Nanobody mutations against a viral tail protein

The target is a tail protein from a viral metagenome, possibly one domain of it: MRDECMPSDEQSASAAILAADGWFHGITVITDGANAVTVDIYDNASAASGTKLIPTATITTSATDRIQTINPPKRIRVKNGIYASITCAGTVGYMVYHET

The starting nanobody, numbered sequentially along the chain: QVQLVESGGGLVQAGGSLRLACIASGRTSDIHLMAWFRQAPGKEREFVAAIRWKSDITYYGESVKGRFTISRDNAKNTVYLQMNRLKPEDTAVYFCAAATDGVTLLRLSKRWDFWGQGTQVTVSS

This is the structural model for those sequences.
Amino acid sequence: MRDECMPSDEQSASAAILAADGWFHGITVITDGANAVTVDIYDNASAASGTKLIPTATITTSATDRIQTINPPKRIRVKNGIYASITCAGTVGYMVYHET
Amino acid sequence: QVQLVESGGGLVQAGGSLRLACIASGRTSDIHLMAWFRQAPGKEREFVAAIRWKSDITYYGESVKGRFTISRDNAKNTVYLQMNRLKPEDTAVYFCAAATDGVTLLRLSKRWDFWGQGTQVTVSS
């Protein structure tokens, strides 16, 4: 088995990313340039509950500084899946990097 | 299911203050976000403020920034809206809302899962 990571589809709201055991590698968020984005990532196949993989993060933004990546120091094993829970007053885009 | 009940509305003179409360019951462990919206007669429901249920991260509508403060007391399953320096244009029915997940475009009322019945706030000039 290769330990290479794969990106999720592009997402614009909270979403189930992986519905199996595997690894979380990180998340890249693009903002709308005006509204901060709050990110939670869960070891869960379908819901925003259970073990969090990172502390709750607030991604600040400006018109010229709209992209942020959050990587743990090492990939994080998940037993149930990966669920991303995203809050923003405006619009947001993101991709989650994962491995199966 | 989550049930929400608002209280604390009433009549107040311009420049005054009121504190609204919203008590959540039912499956309150499912709550991720709580919010206040308001609706004046003949107008669409307007976002006022929101707070994360497990932290103090807050969001405010532009018309209320600096005057209103949202807060929570999880031991009482309650969210509060402290409204200061009230103006006649703040007159509305104030609704509590809850969501079980993170919310994008959070000012859109359709993005929220549960709603209270509302409490009237009237600000006289």

All structures and outcomes here come from computation, not experiment.

The first candidate, V103N/L105W, gives a large predicted loss, and no reliable complex emerges. Both positions are in the binder's CDR3. In the starting design, the V103 backbone hydrogen-bonds to target I86, T87 and C88, while L105 pairs with the backbone of target C88 and G90 and rests against G90 and T91. Either new side chain could disturb this pairing, so the start remains the working design.

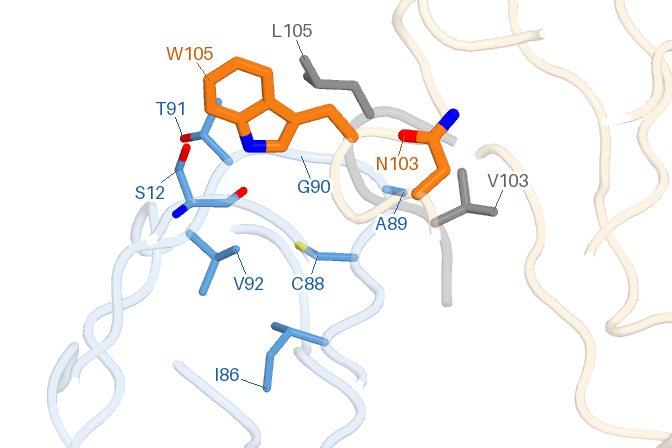
V103N/L105W near target I86, C88, G90 and T91, with old side chains gray, new ones orange and target residues blue. The close-ups each come from a single predicted structure, whose polar contacts are dashed; only those that persist from model to model count as bonds in the text.

D101T/T104I/L105Y is expected to hurt badly, again with no dependable placement. In CDR3, D101 hydrogen-bonds to target S14, Y83 and S85, and T104 sits against target I86 and V92. With three changes at once, the cause is unclear.

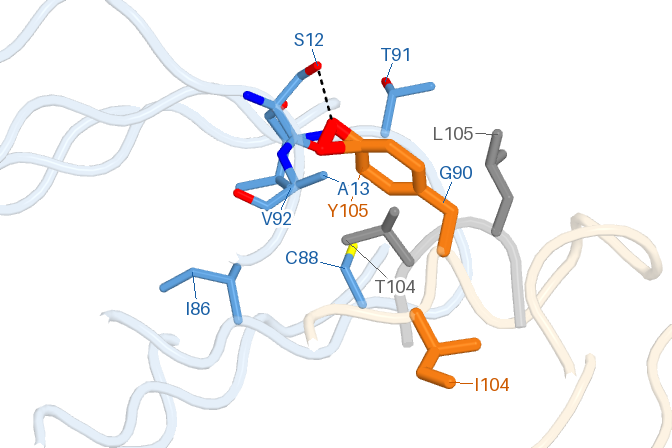
T104I and L105Y near target I86, G90, T91 and V92.

R52Y/Y59Q/L105E is a better predicted binder and becomes the working design. In CDR2, R52 gives up a salt bridge to target D40, but the tyrosine keeps the packing on target T38 and adds packing and a hydrogen bond at T87. A ring with a hydroxyl plausibly suits these threonines, which offer both methyl and hydroxyl groups.

Binder Q59 loses the old tyrosine's contacts with target T38 and T87 and only grazes A89. E105 keeps the backbone bonds and still leans on target T91. Elsewhere, binder H32 gains a hydrogen bond to target S85 and binder R107 packs against target A89, while binder T104 loses touch with target V92. No single mutation can take the credit.

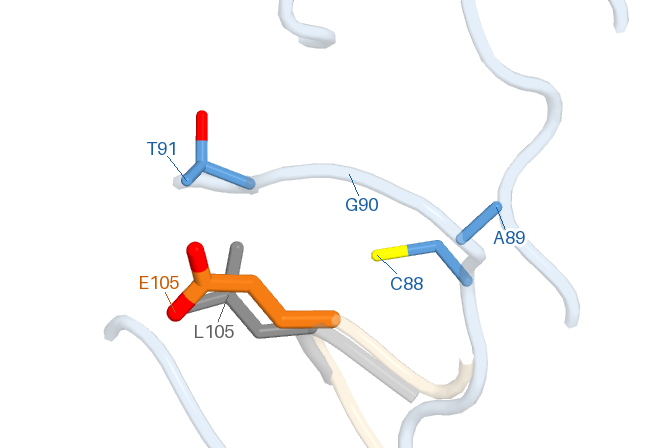
L105E beside target C88, A89, G90 and T91.

With Q59M/T104W/L106R, the prediction is a large loss and an uncertain pose. Binder T104 lies against target I86 and C88, and L106 in CDR3 pairs with the target C88 backbone while packing against C88 and A89. Tryptophan may be too bulky, and arginine brings charge to a nonpolar contact.

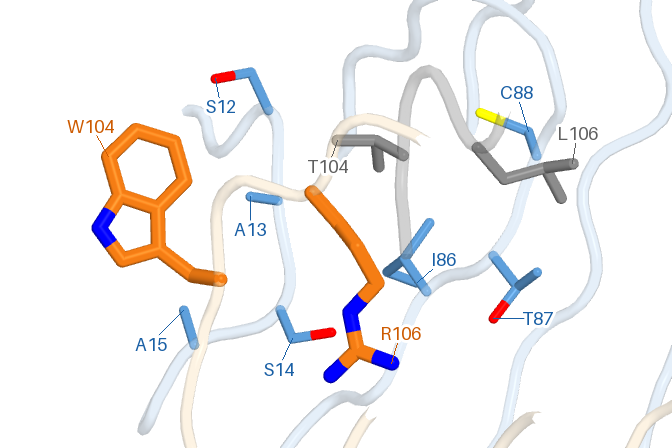
T104W/L106R overlaid on the working design's pose, near target S12, I86 and C88.

Y52N/G102A/L106I is far inferior by the score and cannot be placed reliably. Asparagine removes the ring lying on target T38 and T87. Binder G102 in CDR3 hydrogen-bonds through its backbone to target S85, and even a methyl group might crowd that approach.

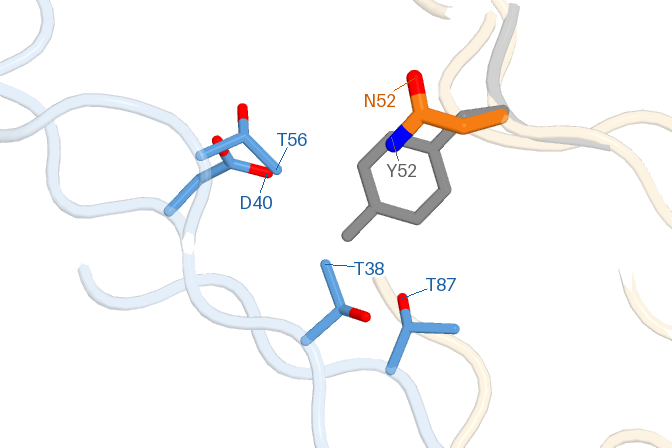
Y52N overlaid on the working design's pose, near target T38, D40 and T87.

Y52W/E105D is predicted to diminish binding sharply, although a complex is still modelled. Tryptophan packs against target T38 and T87 but loses the hydrogen bond to T87. The shorter aspartate keeps its backbone bonds but no longer packs against target T91. Either loss may contribute.

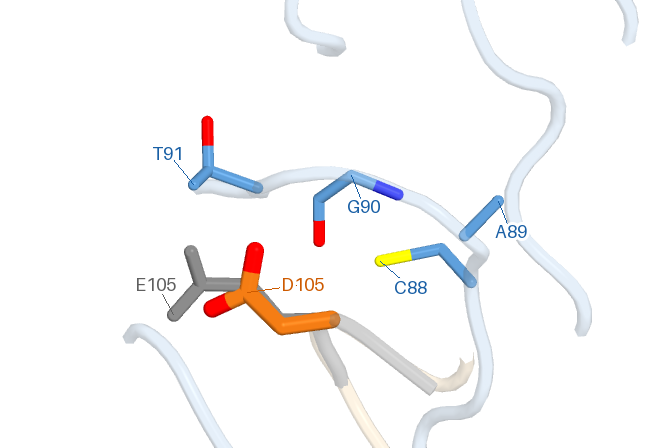
E105D beside target C88, G90 and T91.

E105Y/L106F is a much poorer predicted binder, with no trustworthy pose. Two rigid rings replace flexible side chains in the stretch that pairs with target C88 and G90, and one or both may fit poorly.

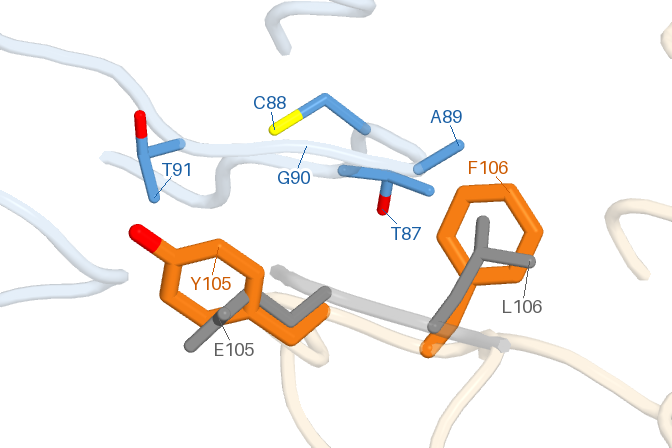
E105Y/L106F overlaid on the working design's pose, near target C88, A89 and T91.

For L33H/E105D, the result is a large predicted loss and an unresolved binding mode. Binder L33 in CDR1 rests on target T87, and histidine makes that contact more polar. E105D has now appeared in two heavy losses, but never alone.

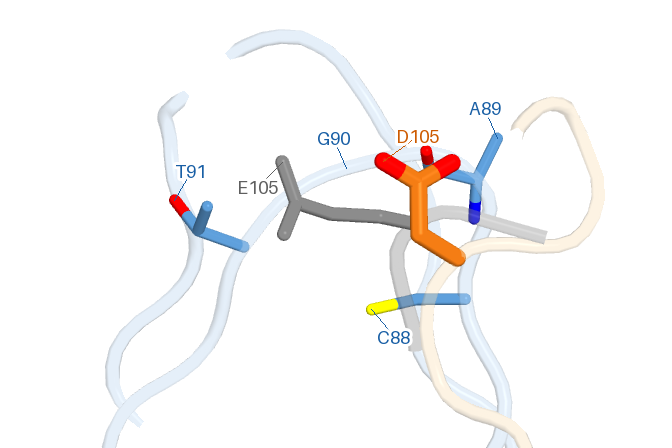
E105D overlaid on the working design's pose, near target C88, G90 and T91.

Y52Q/V103F is expected to hurt a great deal. Glutamine hydrogen-bonds and packs at target T38 but leaves T87. Binder F103 still pairs with target I86 and C88, yet also loses its bond to T87. Binder H32 stops packing against target Y42, and binder D101 loses its bond to target S14. New contacts from binder Q59 to target A89, and from binder T104 to target S12 and V92, apparently do not compensate.

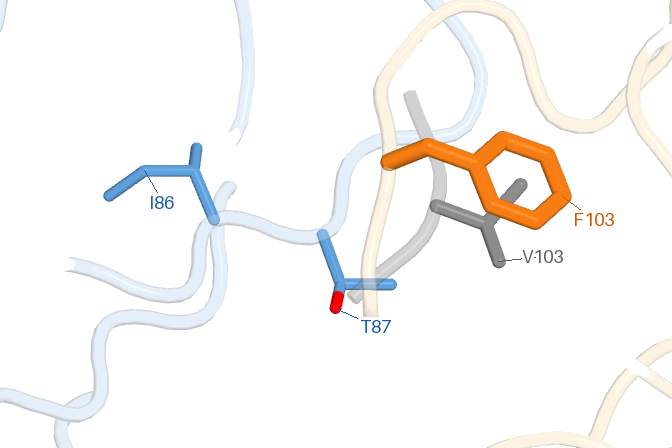
V103F beside target I86 and T87.

L33Y/V103P/L106I brings a large predicted loss, and the nanobody finds no convincing position. Proline lacks a backbone NH, so it could not fully reproduce the pairing of binder V103 with target I86 and C88. The other two mutations may also matter.

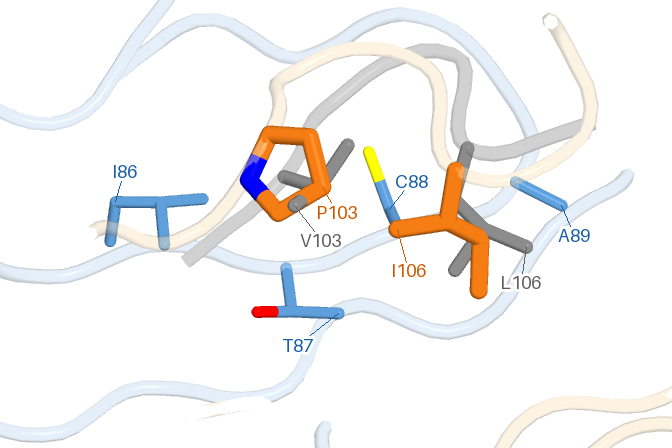
V103P/L106I overlaid on the working design's pose, near target I86, C88 and A89.

By the score, G102E/T104V is far inferior, with no reliable complex. Glutamate adds bulk and charge where the binder's backbone approaches target S85. Valine keeps threonine's shape against target I86 but lacks its hydroxyl.

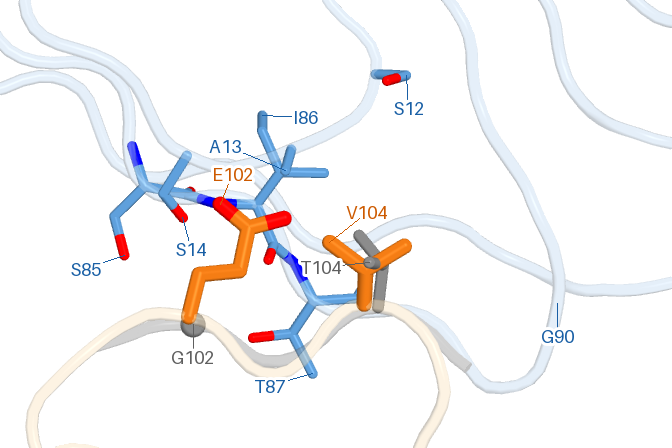
G102E/T104V overlaid on the working design's pose, near target S14, S85 and I86.

E105V/L106Y is predicted to diminish binding greatly and leaves the pose in doubt. Valine has less reach than the glutamate touching target T91, and tyrosine is larger and more polar than the leucine against target C88 and A89.

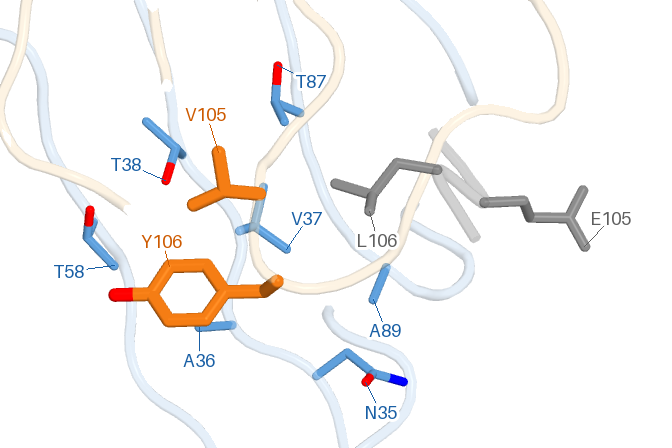
E105V/L106Y overlaid on the working design's pose, with target N35, T87 and A89.

D101N/G102R/E105D comes out as a far poorer predicted binder, without a dependable pose. Asparagine alters the hydrogen-bonding group facing target S14, Y83 and S85, while arginine puts a long side chain where there was none. Their effects cannot be separated from that of E105D.

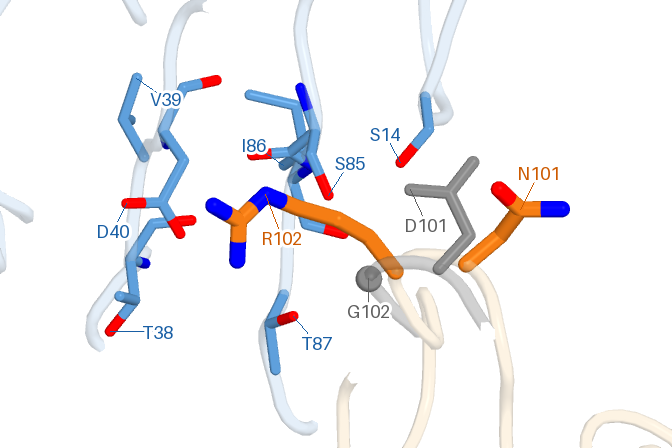
D101N/G102R overlaid on the working design's pose, near target S14, D40 and S85.

G102N/E105G/L106A is expected to hurt severely, and its placement is uncertain. Besides replacing the glycine, it strips away most of the side-chain surface that meets target C88, A89 and T91.

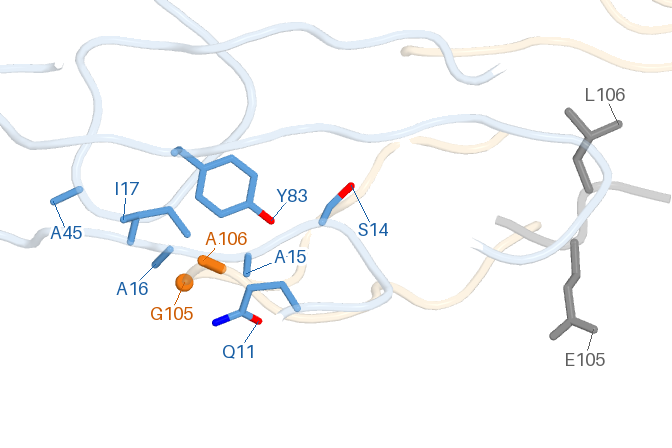
E105G/L106A overlaid on the working design's pose, with target S14, A15 and Y83.

I57L/G102T/L106V yields a large predicted loss and no credible complex. Binder I57 in CDR2 only brushes target T38, T56 and T58, so suspicion falls more on the CDR3 changes, which add a side chain near target S85 and shorten the one on A89.

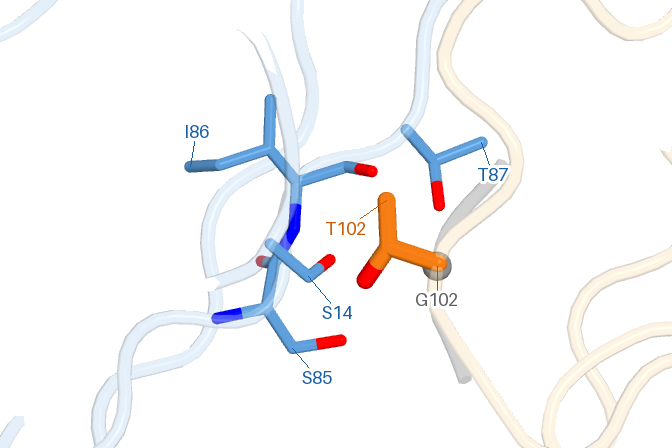
G102T overlaid on the working design's pose, near target S14, S85 and I86.

V103A/T104I is far inferior by the score, though it retains a pose. Alanine keeps all of valine's backbone bonds, while isoleucine packs against target A13 instead of I86 and C88. Backbone pairing alone seems insufficient, and the shifted packing or the smaller side chain at 103 may explain the loss.

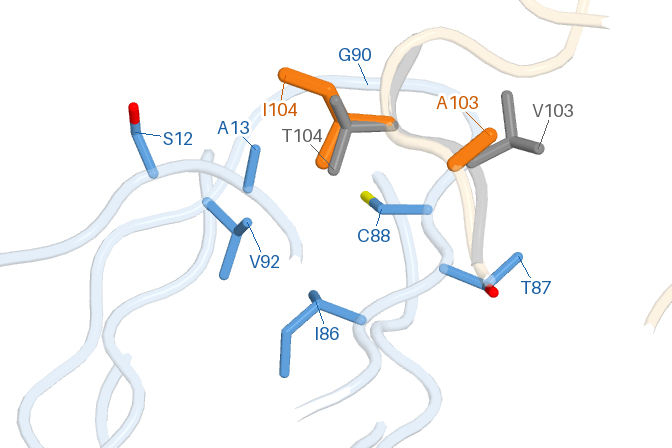
V103A/T104I near target A13, I86, T87 and C88.

V103I/E105Y gives a predicted loss, milder than the previous one. Both residues keep their backbone bonds, the tyrosine packs against target G90 as well as T91, and binder I57 gains packing on target T56. The contacts do not explain the drop, but they show that a ring can be accommodated at binder position 105.

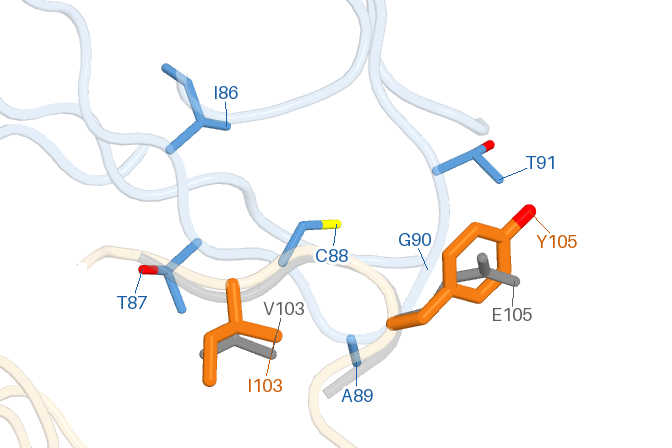
V103I/E105Y near target I86, C88, G90 and T91.

G102Y/L106I is predicted to diminish binding heavily, with no settled pose. Tyrosine adds a large ring near target S85, and isoleucine moves leucine's branch next to the backbone that pairs with target C88. Either could obstruct the loop.

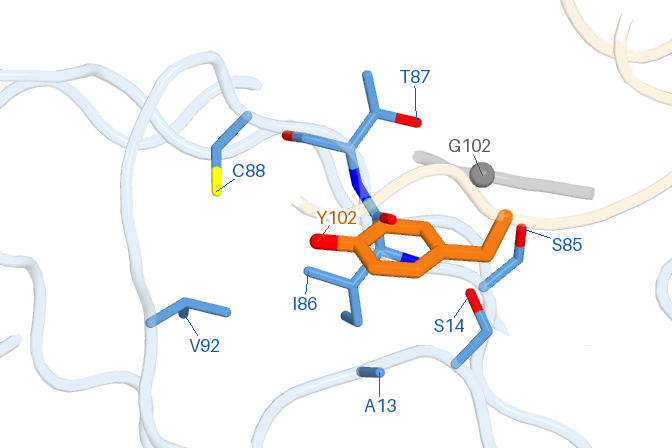
G102Y overlaid on the working design's pose, near target S14, S85 and I86.

Q59Y/D101T is predicted to boost binding and becomes the working design. The restored tyrosine again hydrogen-bonds to target T38 and packs against T87. Threonine drops aspartate's bond to target S85, but keeps those to S14 and Y83 and now packs against both, as suits a side chain with a hydroxyl and a methyl. Binder T104 also gains a bond to the target S12 backbone and regains contact with V92. The two mutations are not separated, and D101T was also part of a heavy loss alongside T104I/L105Y, so context matters.

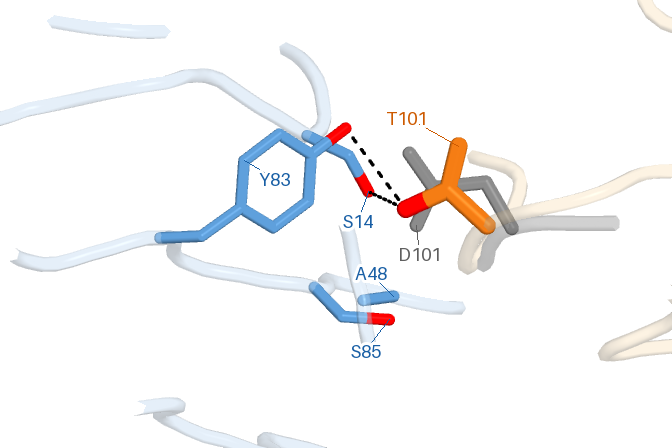
D101T beside target S14, Y83 and S85.

The best design overall carries R52Y/D101T/L105E, has a confidently modelled interface, and is a far better predicted binder than the start: QVQLVESGGGLVQAGGSLRLACIASGRTSDIHLMAWFRQAPGKEREFVAAIYWKSDITYYGESVKGRFTISRDNAKNTVYLQMNRLKPEDTAVYFCAAATTGVTELRLSKRWDFWGQGTQVTVSS

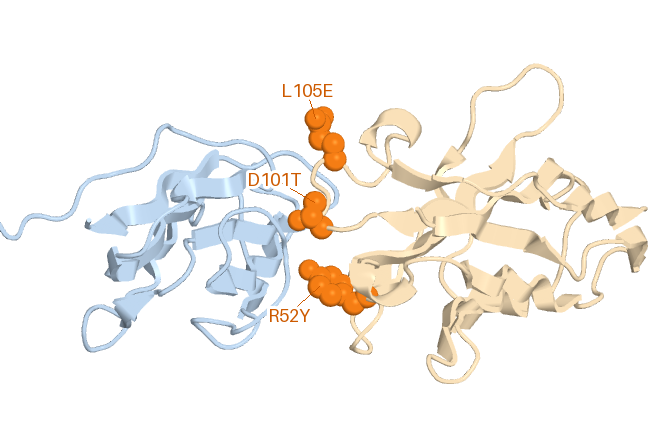
The final complex, with the target pale blue, the binder pale orange and the side chains that differ from the start as orange spheres.

For this target, the predictions favor a CDR3 whose residues 102 to 106 run their backbone along target S85 to G90. Keep glycine at binder 102 and leucine at 106, since every candidate replacing either lost its reliable pose, though always with other mutations present. Valine at 103 and the small, polar threonine at 104 also look worth keeping. At 105, the favored glutamate is long enough to pack against target T91, and at 101, threonine offers both hydrogen bonds and packing to target S14 and Y83.

Around that loop, the predictions favor tyrosines at binder 52 and 59 to pack and hydrogen-bond across target T38 and T87, leucine at 33 against target T87, and histidine at 32 meeting target Y42 and S85. The salt bridge to target D40 appears dispensable. They argue against adding a side chain at binder 102, using proline in the paired stretch, enlarging 104, shortening 105, or giving up the hydrogen bond from 52 to target T87.